Student: What chemical problem does this site pose for an antibody?

Tutor: The target, cyanobacterial Photosystem I reaction center subunit IV, offers a mixed surface. Aliphatic side chains lie near charged ones, and a loop is rich in tyrosine and asparagine. A binder has to cover the greasy parts while satisfying the polar groups it buries. All structures and binding effects here are computed, not measured in a laboratory.

Student: Here are the sequences, numbered sequentially along each chain.

Target: MAIQRGAKVRVLRKESYWYRDVGTVAAVDTSGILYPVIVRFDKINYYNINTNNFREDELEVVEEPKPKAKASS

Starting antibody Fv: VH: EVQLLESGPELVRLGASVKVSCKASGYTFTFHLIYWVKQSHGKSLEWIGYIFPVDGETSYNQKFKGKATLTVDKSSSTAFMHLNSLTSEDSAVYYCARASQGPGGYIIFDYWGQGTSVTVSS VL: DIVMTQAAPSVPVTPGESVSISCRSSKSLVDSNGYSPLYWFLQRPGQSPQLLIYRVSTRASGVPDRFSGSGSGTAFTLRISKVEAEDVGVYYCMQVLDGQYTFGGGTKLDVK

Modelled complex:
């Protein structure tokens, strides 16, 4: 099973502002685009943005999505 | 081809509201940020804010908090900017722009709408 | 807030000549990766802005190599070699550091 929405992932892309930070998968596109995994982070970058798009091989799953999502930030 | 088509010119009364649309085509709408930029006649550009269509999350320039509200309709691939309580200082051309992110998170403003002229009359 | 200053409101130029447009920031522009988040845009008469340069010196897709950017710290320059008639318009610098986007006042390239 590929990376799923709601999973916690660590960023392995060295040039990323969020390198080694953990974010939450916000969406996964299945149409075959190059960077199908959107990850959202708690902190914003210097561009005032808290997301980026990744390949699956640029991410390490550290927590699978829970069956019942928590109502929290 | 990527295109952003904005709504036509608006002539509105002082104190009224206006909603500008930005219809996107030629790409996956939910995967790119939409920025909004104001250009008053004879003046430079000002950043208003952005919206990420994937989940509707917004970020605003502090100057435009309370003035502008950014929304999207995913089913029509359209972004909207609502301006309330219009004054003569809101008369401007308003642009939407698509942004792409590079690997490090830097932003590339690669496609722009044609601009929507808003004229506030007393 | 970081103020971006383009001291020259316009610059006259003859087609075929080269020109430089200056931009200064009120604060040193260095992001966490050591890059300066400085942009250049062109707005041709009656058109929307067009991205020319990002990260000081990287040309956007489709931008001719007669456009080049340079600078560091607080001082930045856009150079246009062999100016063409289509280069007429207003050139804006912009910065984004600490989540704030601010534009310079613009420099009109007046092609004679």
């Amino acid at each position: 099973m590929a990376i799923q929405r709601g999973a916690k992932v660590r960023v392995l892309r060295k040039e990323s502002y969020w390198y080694r930070d953990v974010g939450t998968v916000a969406a996964v596109d299945t149409s075959g685009i190059l960077y199908p995994v959107i990850v959202r982070f708690d902190k914003i970058n210097y561009y005032n943005i808290n997301t980026n798009n990744f390949r699956e091989d640029e991410l390490e799953v550290v927590e699978e999505p829970k069956p019942k999502a928590k109502a929290s930030s | 081809e990527v295109q952003l088509l904005e709504s036509g010119p608006e002539l509105v009364r002082l104190g009224a509201s206006v909603k500008v649309s930005c219809k996107a085509s030629g790409y996956t709408f939910t995967f790119h940020l939409i920025y909004w930029v104001k250009q008053s006649h004879g003046k430079s550009l000002e950043w208003i804010g952005y919206i990420f269509p994937v989940d509707g999350e917004t970020s605003y320039n502090q100057k435009f908090k309370g003035k502008a509200t950014l929304t999207v309709d995913k089913s029509s691939s359209t972004a909207f900017m609502h301006l309330n309580s219009l004054t003569s200082e809101d008369s401007a051309v308003y642009y939407c722009a698509r942004a792409s992110q590079g690997p490090g998170g830097y932003i590339i403003f690669d496609y722009w709408g044609q601009g929507t002229s808003v004229t506030v009359s007393s | 807030d970081i103020v971006m200053t383009q001291a020259a409101p316009s610059v006259p130029v003859t087609p075929g000549e080269s020109v430089s447009i200056s931009c200064r920031s009120s604060k040193s522009l260095v992001d966490s990766n050591g890059y300066s988040p400085l942009y250049w845009f062109l707005q041709r008469p009656g058109q929307s802005p067009q991205l020319l340069i990002y990260r000081v010196s990287t040309r956007a897709s489709g931008v001719p190599d007669r456009f080049s950017g340079s600078g560091s710290g607080t001082a930045f320059t856009l150079r246009i070699s062999k100016v063409e008639a289509e280069d007429v318009g207003v050139y804006y610098c912009m910065q984004v550091l600490d989540g704030q986007y601010t534009f310079g006042g613009g420099t009109k390239l007046d092609v004679k």

Does the VH Pro103→Asp mutant gain or lose affinity?

Tutor: It is predicted to lose affinity, so the starting design stays. Pro103, in CDR-H3, rests against target Arg13 and Glu15, and its backbone hydrogen-bonds to Arg13. The mutant has no reliable pose, but an acid beside Glu15 could plausibly be repelled.

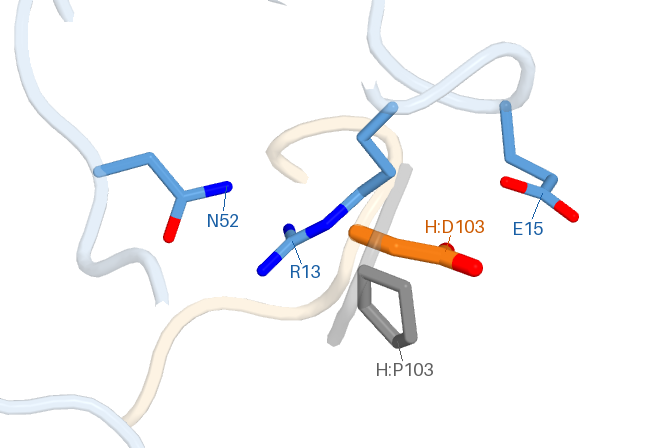
VH Pro103→Asp near target Arg13, Glu15 and Asn52, with the old side chain gray, the new one orange and target residues blue. Each close-up shows one of several predicted models, with close polar atoms joined by dashes; only those that persist from model to model count as bonds in the text.

Student: True or false: with VH Pro103→Glu, the antibody binds less well than the starting design.

Tutor: True, by prediction, and the change is dropped. Again the pose is uncertain. A longer acid does not rescue the position, which suggests that negative charge is unwelcome here despite the nearby target Arg13.

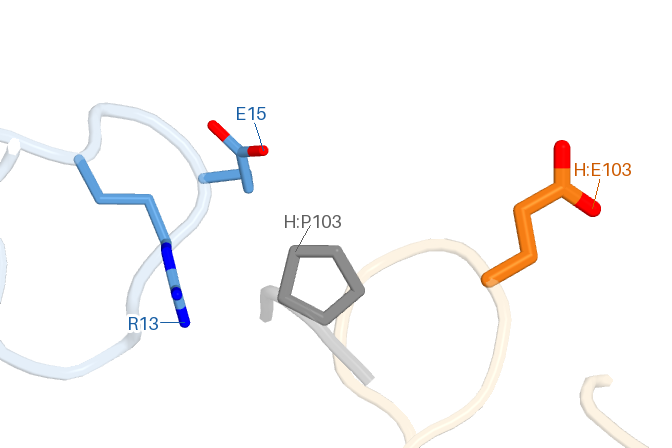
VH Pro103→Glu laid onto the earlier design's pose, with target Arg13 and Glu15.

Student: Is the VH Tyr106→Phe mutant a better binder?

Tutor: No, it is modelled as a poorer one and is set aside. This CDR-H3 tyrosine lies against target Tyr47. Phenylalanine keeps the ring and lacks only the hydroxyl, yet the complex cannot be placed with confidence. The known contacts don't explain why.

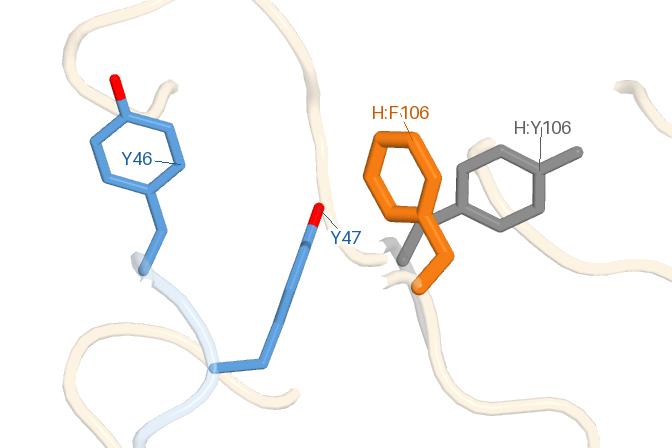
VH Tyr106→Phe with target Tyr46 and Tyr47.

Student: Would VH Tyr35→Arg strengthen the grip?

Tutor: No, the expected grip weakens, so tyrosine stays. This CDR-H1 residue only grazes target Tyr47 and Ile49, and the mutant yields no trustworthy arrangement. A charge may be hard to accommodate beside those uncharged side chains, or the tyrosine may support the antibody's own loops.

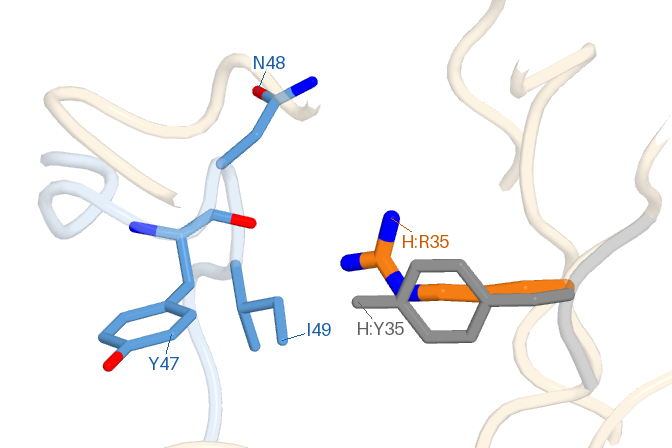
VH Tyr35→Arg laid onto the earlier design's pose, with target Tyr47, Asn48 and Ile49.

Student: Would VL Ser32→Arg make binding worse or better?

Tutor: Worse, the predictions say, and we still keep the starting design. Ser32, in CDR-L1, brushes target Tyr17 and Tyr46. Arginine can stack on aromatic rings, but no dependable pose emerges to show that here. It may simply be too large.

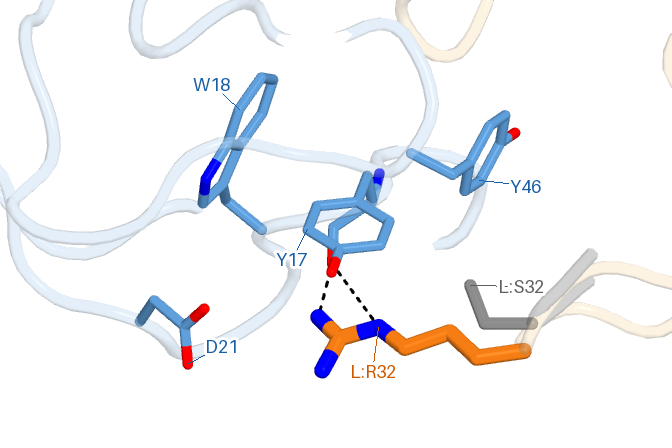
VL Ser32→Arg with target Tyr17, Trp18, Asp21 and Tyr46.

Student: What consequence does VH Phe52→Leu have?

Tutor: Predicted binding becomes stronger, making this the best design so far. The CDR-H2 phenylalanine touches target Ile38 and Thr51, while leucine touches only Thr51. Losing a contact doesn't itself explain a gain, though a smaller hydrophobic side chain might let the neighbouring residues settle better.

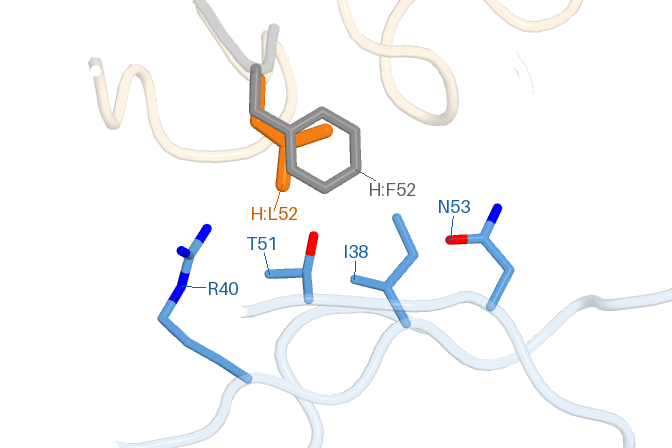
VH Phe52→Leu with target Ile38, Arg40, Thr51 and Asn53.

Student: On that design, does VH Gly104→Ser gain or lose affinity?

Tutor: It gains computed affinity and is carried forward. The glycine only skims target Glu15, Ser16 and Tyr17. Serine forms a backbone-to-backbone hydrogen bond with Tyr17, while VH Pro103 stops packing against Arg13. Since the new bond uses the main chain, serine may help by favoring a suitable CDR-H3 shape.

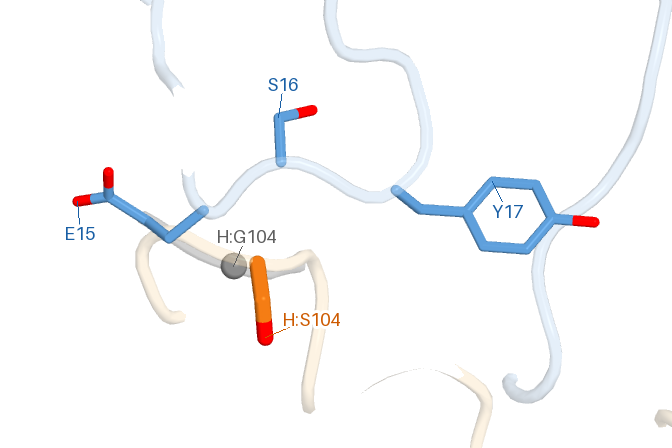
VH Gly104→Ser with target Glu15, Ser16 and Tyr17.

Student: True or false: with VH Pro103→Lys, the antibody no longer binds as well as the best design so far.

Tutor: False; it is predicted to bind about as well, and proline stays. Lysine keeps the backbone bond to target Arg13 and the contact with Glu15, and adds packing against target Arg13 and Tyr35. VL Ser32 also gains a backbone bond to target Tyr46. These extras bring no clear gain, but they show proline is replaceable, which suggests the acids suffer from their charge.

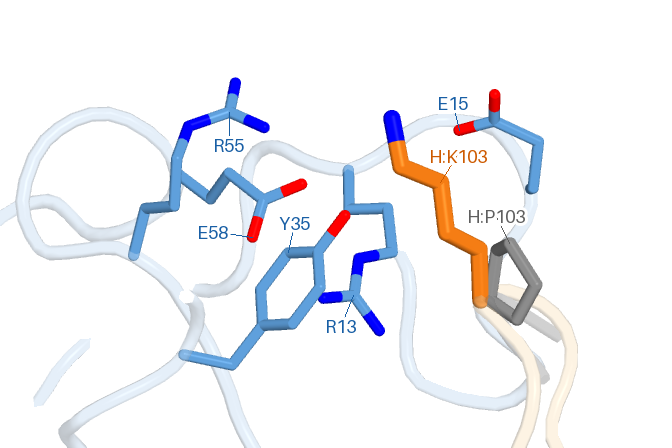
VH Pro103→Lys with target Arg13, Glu15, Tyr35, Arg55 and Glu58.

Student: Is the VH Phe31→Leu mutant a better binder than the best design so far?

Tutor: No, it is a far poorer one in the model and is rejected. In CDR-H1, Phe31 spreads across target Ala27, Val28, Asp29, Ile33, Pro36 and Ile38, with a backbone hydrogen bond to Asn53. Leucine retains only Asp29, Ile33 and Ile38. VH Pro103 picks up packing against target Arg13 and a backbone bond to Asn52, without compensating. This largely hydrophobic patch seems to need a broad, flat ring.

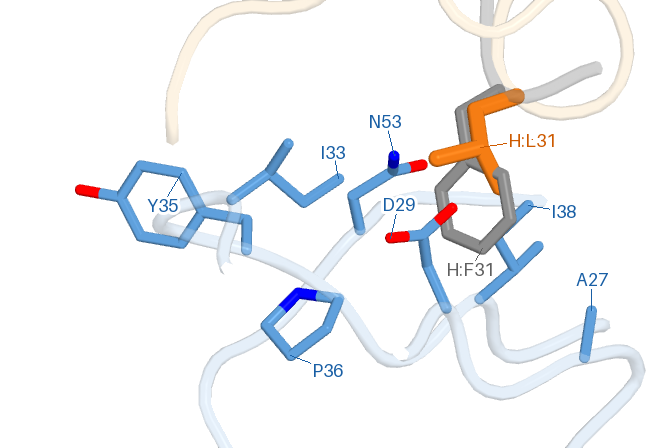
VH Phe31→Leu with target Ala27, Asp29, Ile33, Tyr35, Pro36, Ile38 and Asn53.

Student: Would VH Leu52→Glu/VH Gly102→Tyr/VL Tyr101→Asn strengthen the grip?

Tutor: No, the predicted grip is much weaker, and none of these is kept. Glu52 still touches target Thr51, adding a hydrogen bond to it and a salt bridge with Arg40. Tyr102 keeps glycine's backbone bond to target Asn52, and VH Pro103 gains contact with target Arg13 and Tyr35. But in CDR-L3, Asn101 loses the tyrosine's hydrogen bond to the backbone of target Tyr47 and makes no lasting contact. That loss is a plausible cause, as is the cost of stripping water from glutamate, but the three changes cannot be separated.

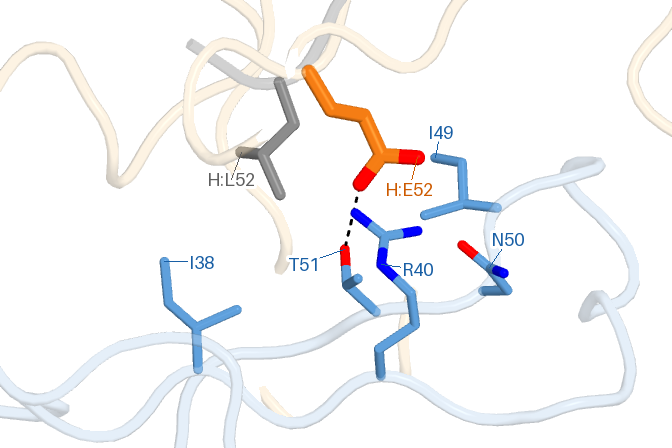
VH Leu52→Glu with target Ile38, Arg40, Ile49, Asn50 and Thr51.

Student: Would VH Leu33→Tyr/VH Glu57→Gln make binding worse or better?

Tutor: Better, as computed, so this becomes the best design so far. In CDR-H1, Tyr33 preserves leucine's packing on target Ile49 and adds a hydrogen bond to Thr51. In CDR-H2, Glu57 begins with a salt bridge to target Arg40, but by this stage merely leans on it; glutamine hydrogen-bonds to both Arg40 and Asn50. VH Pro103 also gains a backbone bond to target Asn52. Both new side chains suit a surface with neutral polar groups to satisfy, though neither can be credited alone.

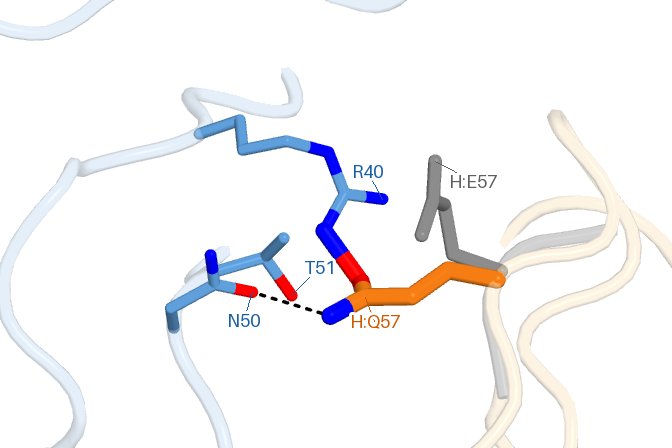
VH Glu57→Gln with target Arg40, Asn50 and Thr51.

Student: What consequence does VH Pro103→Lys/VL Pro37→Ala have?

Tutor: Essentially none; expected binding is about the same, and the pair is not adopted. Lysine keeps proline's backbone bonds to target Arg13 and Asn52 and its contact with Glu15. It adds packing on target Arg13 and Tyr35, but approaches the positive target Arg55, which may offset any benefit. In CDR-L1, alanine touches target Tyr47 just as proline does.

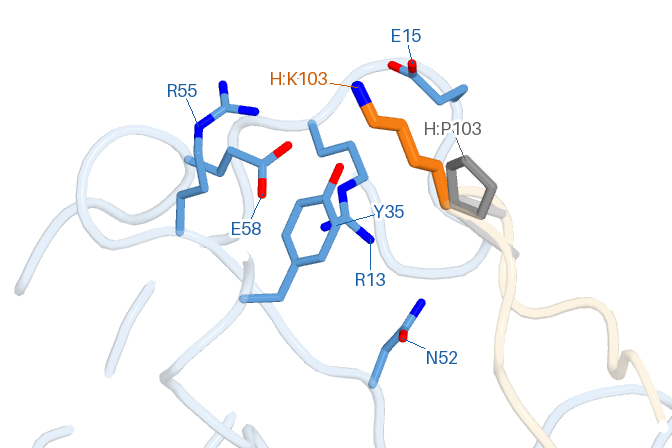
VH Pro103→Lys with target Arg13, Glu15, Tyr35, Asn52, Arg55 and Glu58.

Student: Does the VH Phe31→Ile/VH Tyr106→Thr/VL Arg55→His mutant gain or lose affinity?

Tutor: It loses a great deal of predicted affinity and is discarded. Of the broad patch under Phe31, isoleucine reaches only target Ile33 and Ile38, and the backbone bond to Asn53 goes. So does VH Pro103's bond to target Asn52. Thr106 still touches target Tyr47, and His55 in CDR-L2 hydrogen-bonds to that tyrosine, which the arginine hardly reaches. The shrunken patch echoes the leucine mutant at VH position 31, though the other changes may contribute.

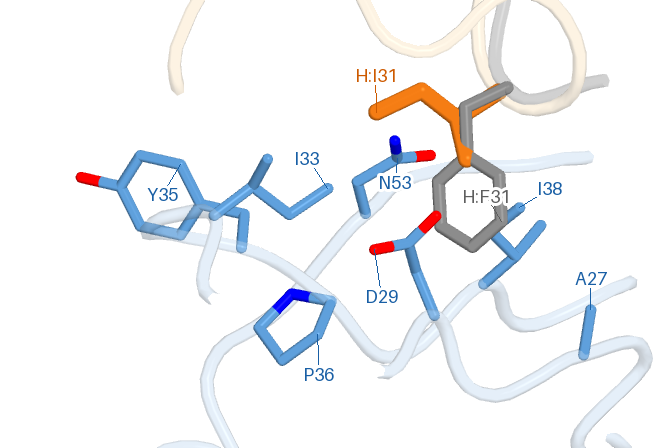
VH Phe31→Ile with target Ala27, Asp29, Ile33, Tyr35, Pro36, Ile38 and Asn53.

Student: True or false: with VH Ile107→Val/VL Pro37→Ala/VL Val56→Ala, the antibody binds less well than the best design so far.

Tutor: False; modelled binding improves, and all three are kept. In CDR-H3, Val107 retains target Tyr47 but gives up isoleucine's contact with Ile49. Ala37 now touches target Tyr46 as well as Tyr47, while VL position 56 has no lasting target contact either way. VL Asp31 gains a hydrogen bond to Tyr47, and VL Leu97 packs against Tyr46. Meanwhile VL Tyr39 loses Tyr47, and VH Pro103 loses its bond to target Asn52. Smaller side chains may let the two target tyrosines seat differently, but no single change is isolated, and Ala37 brings no gain when paired with VH Lys103.

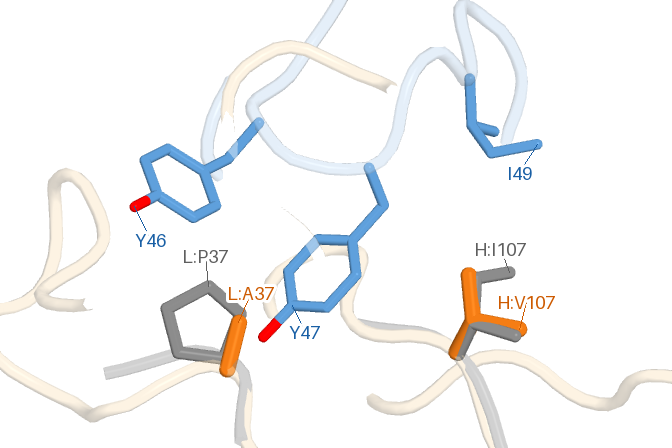
VH Ile107→Val/VL Pro37→Ala with target Tyr46, Tyr47 and Ile49.

Student: Is the VH Tyr35→Trp/VH Gln101→Gly/VH Gly105→Thr mutant a better binder?

Tutor: No, it is predicted to be far poorer and is not retained. Beforehand, VH Tyr35 lightly touches target Tyr47 and Ile49. In CDR-H3, Gln101 hydrogen-bonds to the backbone of target Thr51 and packs on Asn52, while Gly105's backbone bonds to Asn45. Glycine cannot supply glutamine's side-chain contacts, and the two bulkier residues could crowd the interface. With no credible pose for the mutant, those remain guesses.

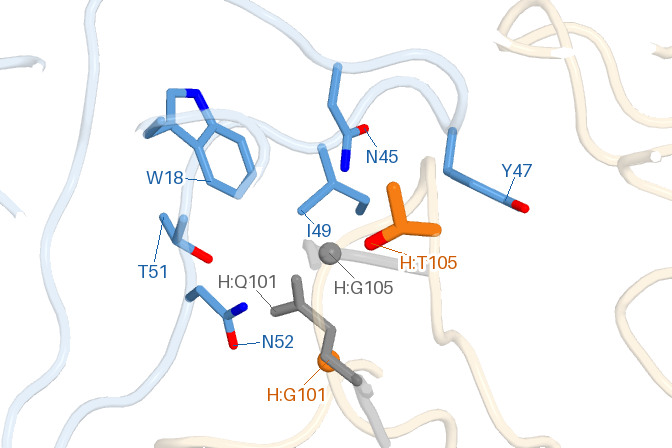
VH Gln101→Gly/VH Gly105→Thr laid onto the earlier design's pose, with target Trp18, Asn45, Tyr47, Ile49, Thr51 and Asn52.

Student: Which design is best overall?

Tutor: The one carrying VH Leu33→Tyr/Phe52→Leu/Glu57→Gln/Gly104→Ser/Ile107→Val and VL Pro37→Ala/Val56→Ala. It is predicted to bind far better than the starting design, and its interface is modelled with confidence.

Final Fv: VH: EVQLLESGPELVRLGASVKVSCKASGYTFTFHYIYWVKQSHGKSLEWIGYILPVDGQTSYNQKFKGKATLTVDKSSSTAFMHLNSLTSEDSAVYYCARASQGPSGYVIFDYWGQGTSVTVSS VL: DIVMTQAAPSVPVTPGESVSISCRSSKSLVDSNGYSALYWFLQRPGQSPQLLIYRASTRASGVPDRFSGSGSGTAFTLRISKVEAEDVGVYYCMQVLDGQYTFGGGTKLDVK

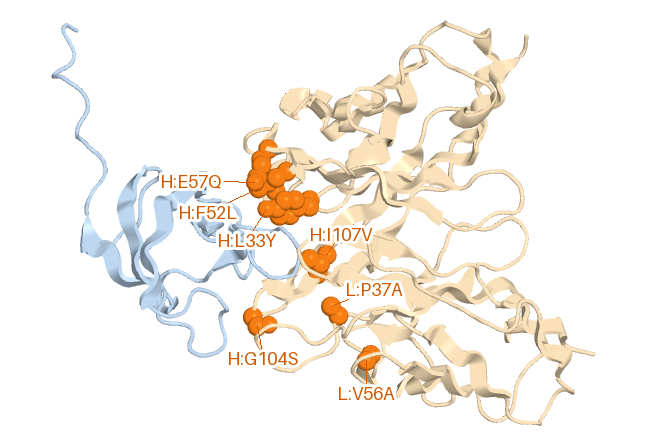
The whole final complex, with the target pale blue, the binder pale orange and the side chains that differ from the start as orange spheres.

Student: So what does this target want from a binder?

Tutor: The predictions favor an aromatic ring at VH Phe31, covering the target patch around Ile33, Pro36 and Ile38. Around target Tyr46 and Tyr47, they favor keeping VH Tyr106 and VL Tyr101, with compact neighbours such as VH Val107 and VL Ala37.

Along target Asn48 to Asn52, they favor neutral hydrogen-bonding side chains: VH Tyr33, Tyr50, Gln57, Ser59 and Gln101. Leucine is preferred to phenylalanine at VH position 52, and VH Asp55 supplies the salt bridge to target Arg40. CDR-H3 binds largely through its backbone from Gly102 to Gly105, with serine favored at 104.

They disfavor aliphatic replacements for VH Phe31, acids at VH position 103, phenylalanine at VH position 106, and arginine at VH position 35 or VL position 32. Extra contacts or a new salt bridge do not by themselves ensure stronger predicted binding.